The target was the SUKH-4 immunity protein from Actinomycetes.

Target sequence: MPTTDAEIDVALARLRSLGEQLPYPGVWLPAARAESTGIVLAEDEGLSRLAVDPATGAVSLLDDDGAEPVNSALAAFVACAEAYLAARAEADALPDDADDELEALGERLAERFRQLDPVSVGDENRFWSVAAEELGYGTT

Starting nanobody (VHH), numbered sequentially along the chain: QLQLVESGGGLVQAGGSMRLSCAASRNIFLYWMGWHRQAPGKQRELVAKIGHGRTDYADSVKGRFTISRDNTKNTVYLQMNSLKVEDTAVYYCAAVSLVTYTEYWGQGTQVTVSS

The two are predicted to dock like this:
């Protein structure tokens, strides 16, 4: 579905408010930046950019070699980001020796991502697939 | 879980060339890939790294070593030219997740440069 400039601005403001606990290591821009490849919301300079296609609403991770799908819609990206942060908070509340519970939490998060947007975890290499797996390791 | 397997090491004469390969068990799109080395009695040091269209090199190898990637094969290469005895080390492939900065390491491959 097409995504308006206003919807993009609202989503970017929300994502900026969620801050550095989001799993993307790049910088969330103070304002969305239109480029030939899409509207850029965040970038890891010299490495990658997160961008939305305003005609479809799809969110992709871009680099010099191409694009990798992240979410089918910008609203779904925001929903996945909120689900990730909730899971992170749950993980932070677990005892240090709760390895099995942490692994199970990562698995539940991946399933939650699939329910929110099947594109988000369409294979093991997708952005949200990696984020859920790594949360289950206890490294974040 | 991401696994990394190095190959291509061995014995080479000074002035010679050698190409190392690092095969990843999955797509490397979300990772900075790199090569590190550890000579006997020394600390491990970064040799080269590559990300999404960007490369960086240690000063000691600039102009002699080239890092590259082939995303269709999930493989990263280190082309080493004009090899010197001081390049002798165990070379490790490394990946750093762009998502969480989790580090993954291969088991290493020995490169020995003889005079």
């Amino acid at each position: 579905m097409p995504t308006t400039d206003a919807e993009i601005d609202v989503a970017l403001a929300r994502l900026r408010s969620l801050g550095e606990q989001l799993p993307y290591p790049g910088v969330w821009l103070p304002a969305a930046r239109a480029e030939s490849t899409g509207i850029v919301l965040a970038e890891d300079e010299g490495l990658s950019r997160l961008a939305v296609d305003p005609a479809t609403g799809a969110v992709s991770l871009l680099d010099d070699d191409g694009a990798e799908p992240v979410n089918s819609a910008l609203a779904a990206f925001v929903a996945c980001a909120e689900a990730y942060l909730a899971a992170r908070a749950e993980a932070d509340a677990l005892p240090d020796d709760a390895d099995d519970e942490l692994e199970a939490l990562g698995e539940r998060l991946a399933e939650r991502f699939r329910q929110l947007d099947p594109v988000s975890v369409g294979d093991e290499n997708r952005f949200w697939s990696v984020a859920a797996e790594e949360l289950g390791y206890g490294t974040t | 879980q991401l696994q990394l397997v190095e190959s291509g090491g061995g014995l080479v004469q000074a002035g010679g060339s050698m190409r190392l390969s690092c095969a990843a068990s999955r797509n490397i799109f979300l990772y900075w890939m790199g090569w590190h080395r550890q000579a006997p009695g020394k600390q491990r040091e970064l040799v080269a790294k590559i990300g999404h269209g960007r490369t960086d090199y240690a000063d000691s190898v600039k102009g002699r070593f080239t890092i590259s990637r082939d995303n269709t094969k999930n493989t990263v290469y280190l082309q080493m030219n004009s090899l010197k005895v001081e390049d002798t080390a165990v070379y490790y492939c490394a990946a750093v997740s762009l998502v969480t900065y989790t580090e993954y390491w291969g088991q290493g491959t020995q490169v020995t440069v003889s005079s």

All structures and binding outcomes here are in silico predictions, reflecting how a model rated each interface, and none was measured.

Trial 1 made two CDR3 changes to the starting design, the first reference: S97K and Y101I. Ser97 had hydrogen-bonded to target Glu134, and Tyr101 had rested on target Pro25. Predicted binding was greatly reduced, and the variant could not be placed reliably. Lysine might have been too long to replace serine despite its complementary charge, though losing the tyrosine ring could also have mattered.

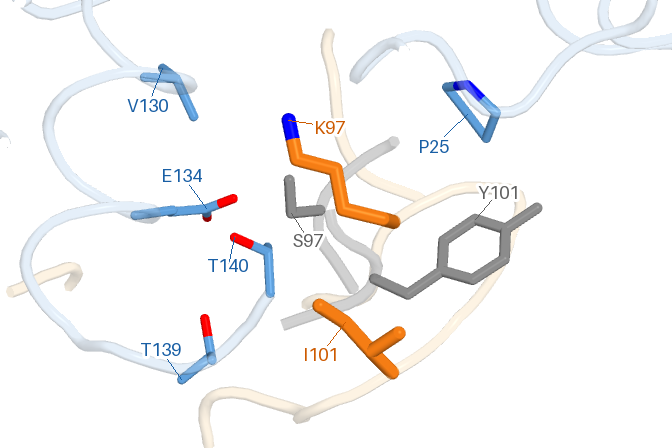
S97K and Y101I laid onto the reference pose near target Pro25 and Glu134, with old side chains gray, new ones orange and target residues blue. The close-ups each come from a single predicted structure, whose polar contacts are dashed; the description keeps to bonds found in a majority of the models.

Trial 2 combined F29Y in CDR1 with T102R in CDR3. Phe29 had lain against target Leu61, Asp63 and Glu68, while Thr102 only grazed target Glu134 and Thr139. The pair outperformed the start in silico and became the reference. Tyr29 contacted target Ser48, Leu61, Glu68 and Phe127, and Arg102 reached target Tyr137 and Thr140. Arginine's length probably helped it cover the target's C-terminal tail, but neither change was tested alone.

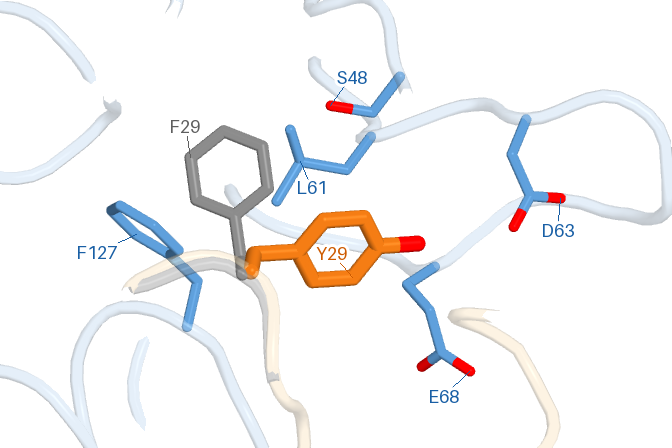
F29Y among target Ser48, Leu61, Glu68 and Phe127, with the old binder laid onto the new pose.

Trial 3 tried Y29F with R54S. Tyr29 had occupied the patch around target Leu61 and Phe127, whereas Arg54 in CDR2 had no stable partner. The modelled interaction got weaker. Phe29 retained only target Leu61, Ser54 made no lasting contact, and binder Asn71 lost a hydrogen bond to the backbone of target Leu47. In this background, the hydroxyl may have helped seat the ring.

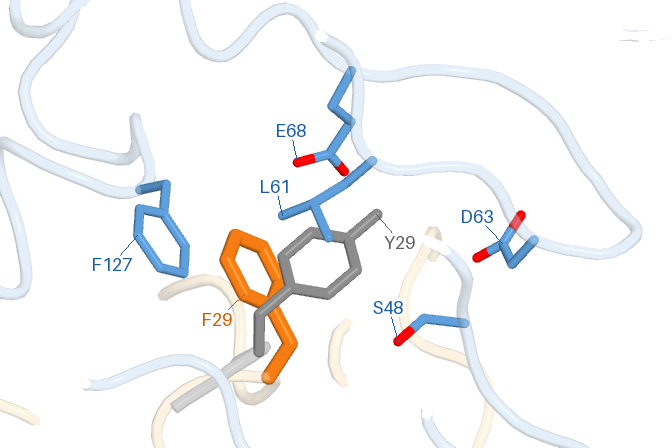
Y29F beside target Ser48, Leu61, Asp63, Glu68 and Phe127.

Trial 4 introduced Y31R, V99W and T100N. Tyr31 in CDR1 had touched target Val130 and hydrogen-bonded to Glu134. In CDR3, Val99 had nestled against target Tyr84, Glu134 and Leu135, and Thr100 against target Gly138. This variant was predicted to bind far worse, and no dependable pose emerged. A charge beside nonpolar surface and a bulky indole in a valine-sized space were both plausible causes.

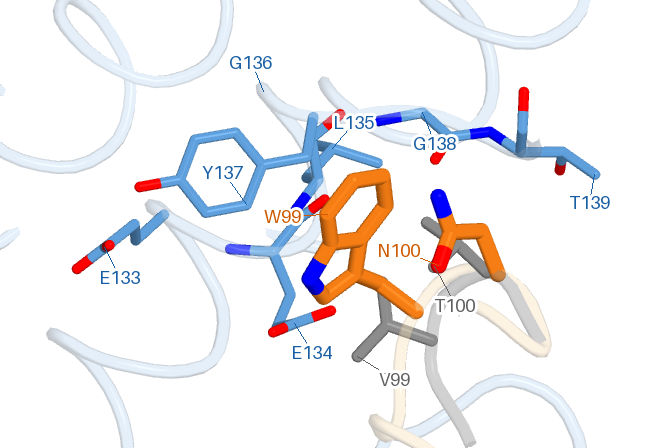
V99W and T100N laid onto the reference pose near target Glu134, Leu135 and Gly138.

Trial 5 paired Y29F with R102D, altering the ring on the target's Leu61 patch and the arginine on target Tyr137 and Thr140. Together they were predicted to diminish binding sharply. The binder's placement became uncertain, perhaps because aspartate brought a negative charge toward an already acidic region around target Glu134.

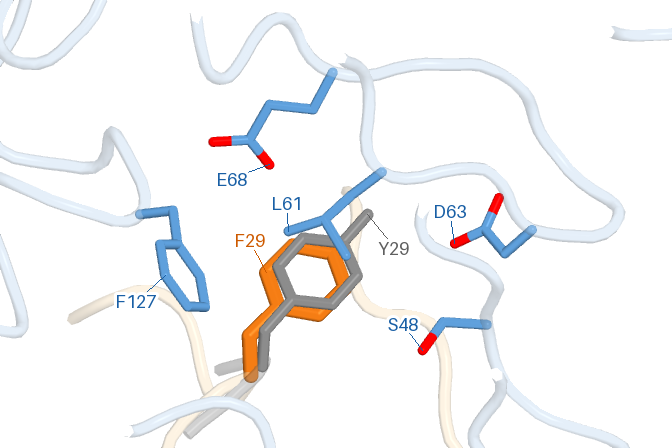
Y29F with target Ser48, Leu61, Asp63, Glu68 and Phe127.

Trial 6 tested T55I and T100S. Thr55 in CDR2 had no persistent contact, and Thr100 had leaned on target Gly138. Predicted binding was improved, making this the reference. Ile55 remained unengaged, but Ser100 hydrogen-bonded to target Glu134. Binder Tyr101 picked up target Thr139, while binder Arg102 let go of target Thr140. Removing threonine's methyl group may have freed the hydroxyl to face the carboxylate, although an indirect contribution from Ile55 could not be excluded.

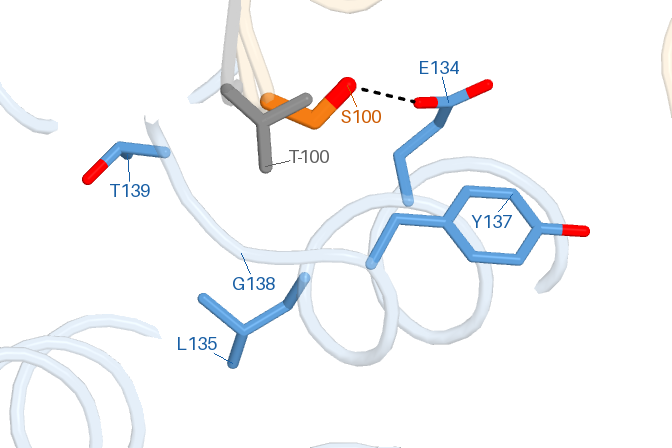
T100S near target Glu134, Gly138 and Thr139.

Trial 7 made H52G and L98S. His52 in CDR2 had contacted target Pro25 and hydrogen-bonded to its backbone, while its own backbone bonded to target Asp44. Leu98 in CDR3 had also touched that proline. Predicted binding was essentially unchanged, so the reference stayed. Gly52 kept the bond to target Asp44, Ser98 bonded to the backbone of target Pro23, and binder Arg69 formed a salt bridge with target Asp44. Gains and losses apparently balanced.

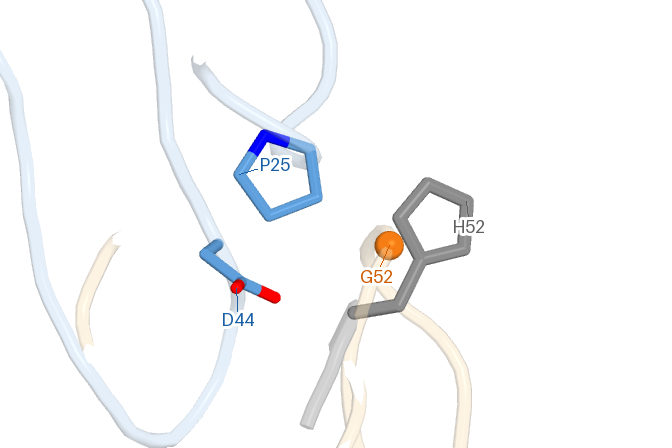
H52G beside target Pro25 and Asp44.

Trial 8 brought in I28L in CDR1 and R54E in CDR2, replacing two residues without consistent target contacts. The variant performed about as well as the reference in silico and was not kept. Neither new side chain engaged the target, which probably explained the tolerance even of a charge reversal.

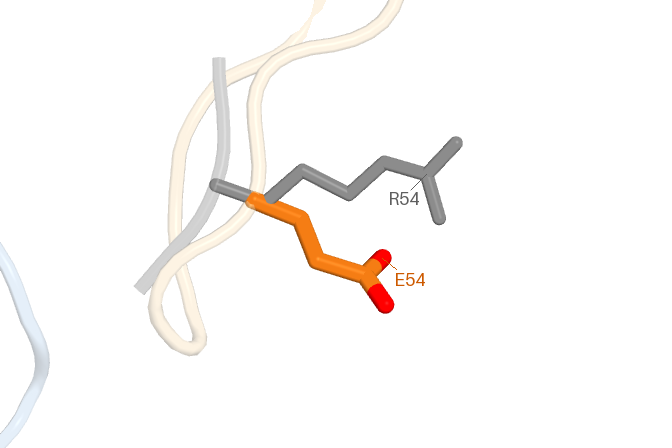
R54E, with no target residue close enough to draw.

Trial 9 combined Y29D with S100G. Tyr29 had covered target Ser48, Leu61, Glu68 and Phe127, and Ser100 had bonded to target Glu134. The modelled interaction got much weaker, with no trustworthy pose. Aspartate likely suited neither the hydrophobic nor the acidic residues of that patch, and glycine removed a hydrogen-bonding hydroxyl as well.

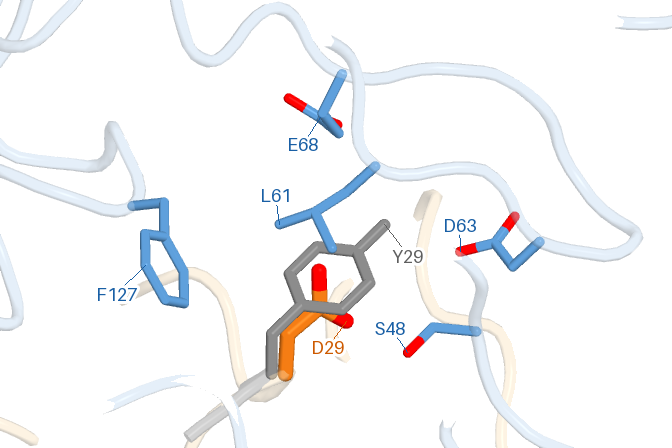
Y29D laid onto the reference pose among target Leu61, Asp63, Glu68 and Phe127.

Trial 10 made N27W, Y31R and G51I. Asn27 in CDR1 had bonded to the backbone of target Asn125, Tyr31 had engaged target Val130 and Glu134, and Gly51 in CDR2 had skimmed target Asp44 and Leu47. The trio underperformed heavily in silico. In a shifted pose, Trp27 lay on target Asn125, Ile51 met target Leu47, and Arg31 formed a salt bridge with target Asp44. That bridge seemingly could not repay the lost helix contacts, although any of the three changes might have driven the shift.

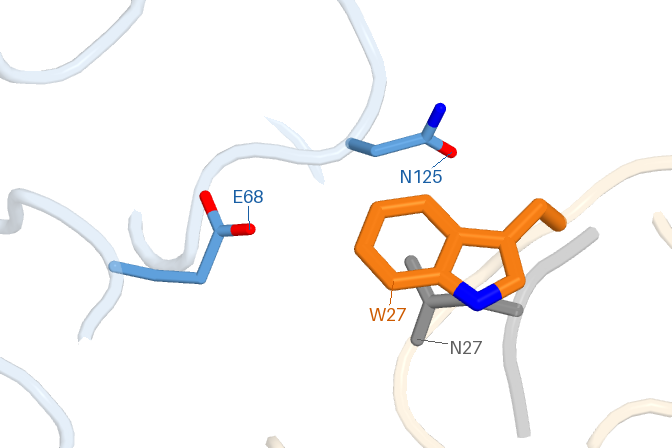
N27W near target Glu68 and Asn125, with the old binder laid onto the new pose.

Trial 11 put Y29F together with L98P. Tyr29 had sat on the target's Leu61 patch and Leu98 on target Pro25. Predicted binding was steeply reduced. The binder shifted, leaving Phe29 just brushing target Asn125 and Pro98 hardly reaching target Tyr24 and Pro25. Proline restricts the backbone and may have bent CDR3 out of a useful shape.

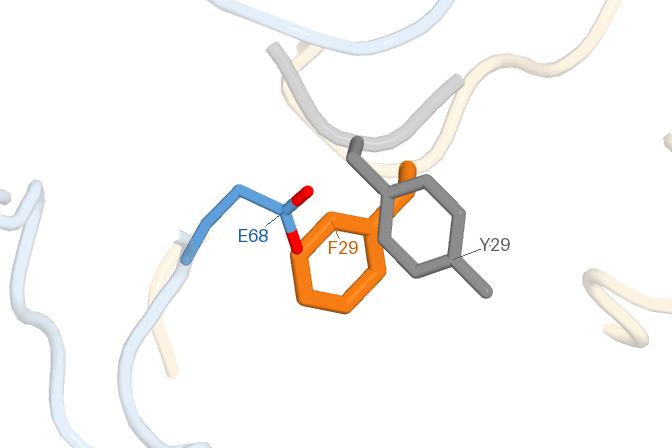
Y29F near target Glu68, with the old binder laid onto the new pose.

Trial 12 shortened two CDR3 neighbours through Y101S and R102T. They had contacted target Thr139 and Tyr137, respectively. The result was predicted to bind worse. Ser101 made only glancing contact with target Thr140, as did Thr102 with target Glu134 and Tyr137, suggesting that small side chains could not cover the tail.

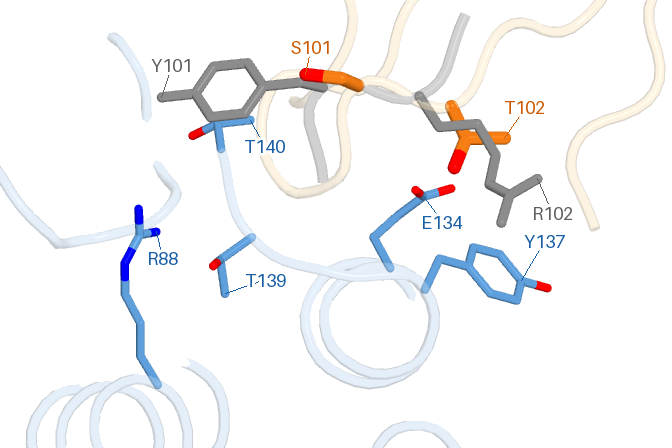
Y101S and R102T near target Glu134, Tyr137, Thr139 and Thr140.

Trial 13 tested G53S and R102L. The backbone of Gly53 in CDR2 had bonded to target Asp44, and Arg102 had rested on target Tyr137. These changes were predicted to diminish binding greatly. The pose slid, with Ser53 scarcely meeting target Asp64, Leu102 lying against target Glu134 and Thr140, and CDR1 losing contacts. The CDR2 turn may have needed glycine's conformational freedom, though leucine's share was unknown.

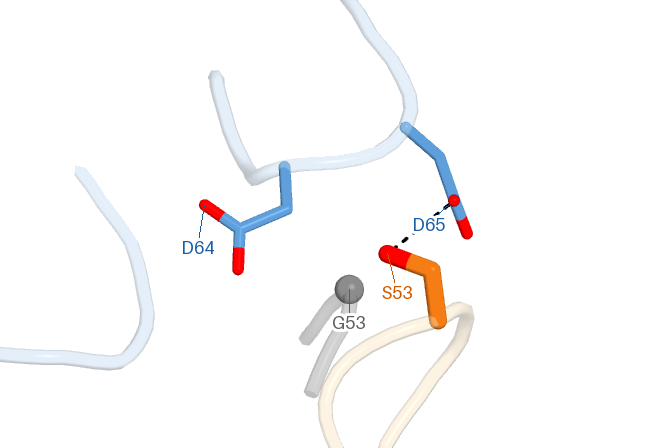
G53S near target Asp64 and Asp65, with the old binder laid onto the new pose.

Trial 14 introduced L30H and V99Y. Leu30 in CDR1 had pressed against target Val130 and Ala131. Val99 had touched target Glu134 and Leu135, its backbone bonding to target Arg88. The modelled interaction became far weaker. In a different pose, His30 sat on target Glu68, and Tyr99 on target Leu61, Phe127 and Val130. Larger, more polar rings probably fitted poorly where aliphatic side chains had met the helix.

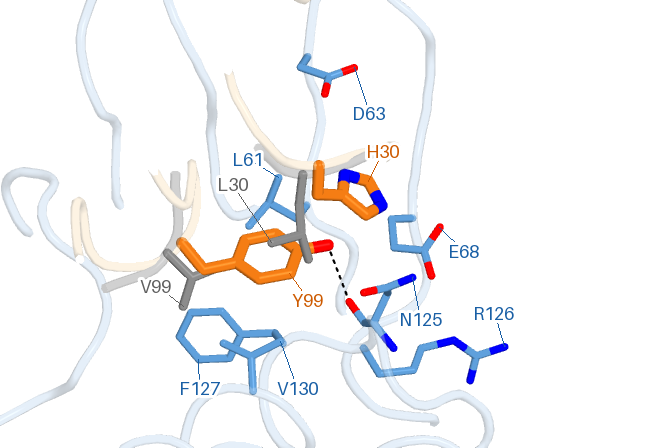
V99Y and L30H near target Leu61, Glu68, Phe127 and Val130, with the old binder laid onto the new pose.

Trial 15 combined Y29F, H52G and L98N. Tyr29 had occupied the target's Leu61 patch, while His52 and Leu98 both touched target Pro25. The set was predicted to boost binding substantially and became the reference. Phe29 kept all of tyrosine's partners and added target Asp63, and Gly52 preserved the backbone bond to target Asp44. Asn98 stayed on target Pro25 while bonding to the backbones of target Leu22 and Pro23. Since H52G with L98S had been neutral and Y29F had previously accompanied losses, asparagine's amide was an appealing explanation, but no variant isolated it.

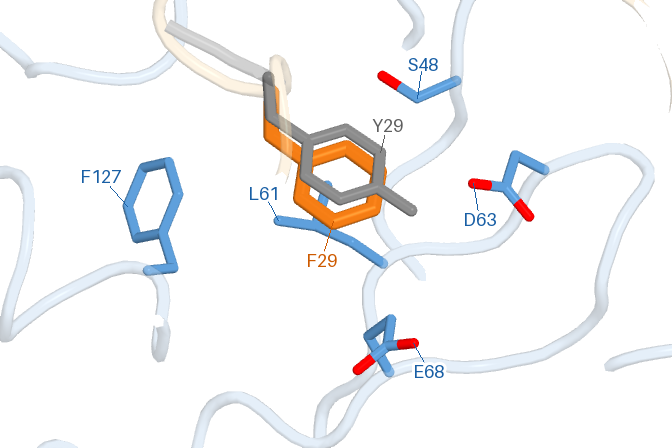
Y29F amid target Ser48, Leu61, Asp63, Glu68 and Phe127.

Trial 16 made R54E and D56E at CDR2 positions lacking stable target contacts. Predicted binding was about the same, and the reference stood. Neither glutamate found a partner, consistent with both lying outside the interface. Binder Arg102 regained contact with target Tyr137, without evident benefit.

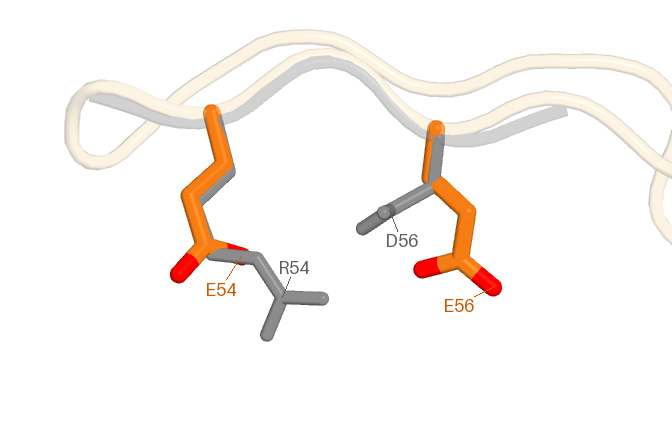
R54E and D56E, with no target residue close enough to draw.

The best design came from trial 15 and carried H52G, T55I, L98N, T100S and T102R, with position 29 back at phenylalanine. It was predicted to bind far better than the start, with a confidently modelled interface.

Final sequence: QLQLVESGGGLVQAGGSMRLSCAASRNIFLYWMGWHRQAPGKQRELVAKIGGGRIDYADSVKGRFTISRDNTKNTVYLQMNSLKVEDTAVYYCAAVSNVSYREYWGQGTQVTVSS

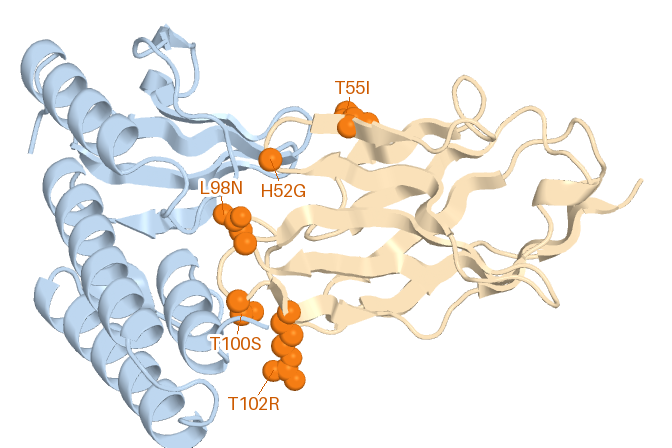
The whole final complex, with the target pale blue, the binder pale orange and side chains that differ from the start as orange spheres.

Overall, the predictions favored an aromatic ring at binder position 29, over target Leu61 and Phe127, with the choice of phenylalanine or tyrosine depending on the accompanying changes. They favored aliphatic binder residues, Leu30 and Val99, along the target helix spanning Phe127 to Leu135. Hydroxyl-bearing side chains suited target Glu134, which was hydrogen-bonded by binder Tyr31, Ser97, Ser100 and Tyr104.

Around that core, the best model had an amide at binder position 98 for the target's Leu22 and Pro23 backbone, and glycines at 52 and 53 bonding to target Asp44. Binder Arg26, Arg69 and Lys73 formed salt bridges with the acidic surface. Large side chains at binder positions 101 and 102 appeared preferable near the target's tail, while 28, 54 and 56 tolerated some substitution.

Because the changes always came in groups, each warning remained an inference. The predictions argued against aspartate at binder positions 29 or 102, long positive side chains at 31 or 97, bulky rings at 30 or 99, proline at 98, and added side chains at 51 or 53.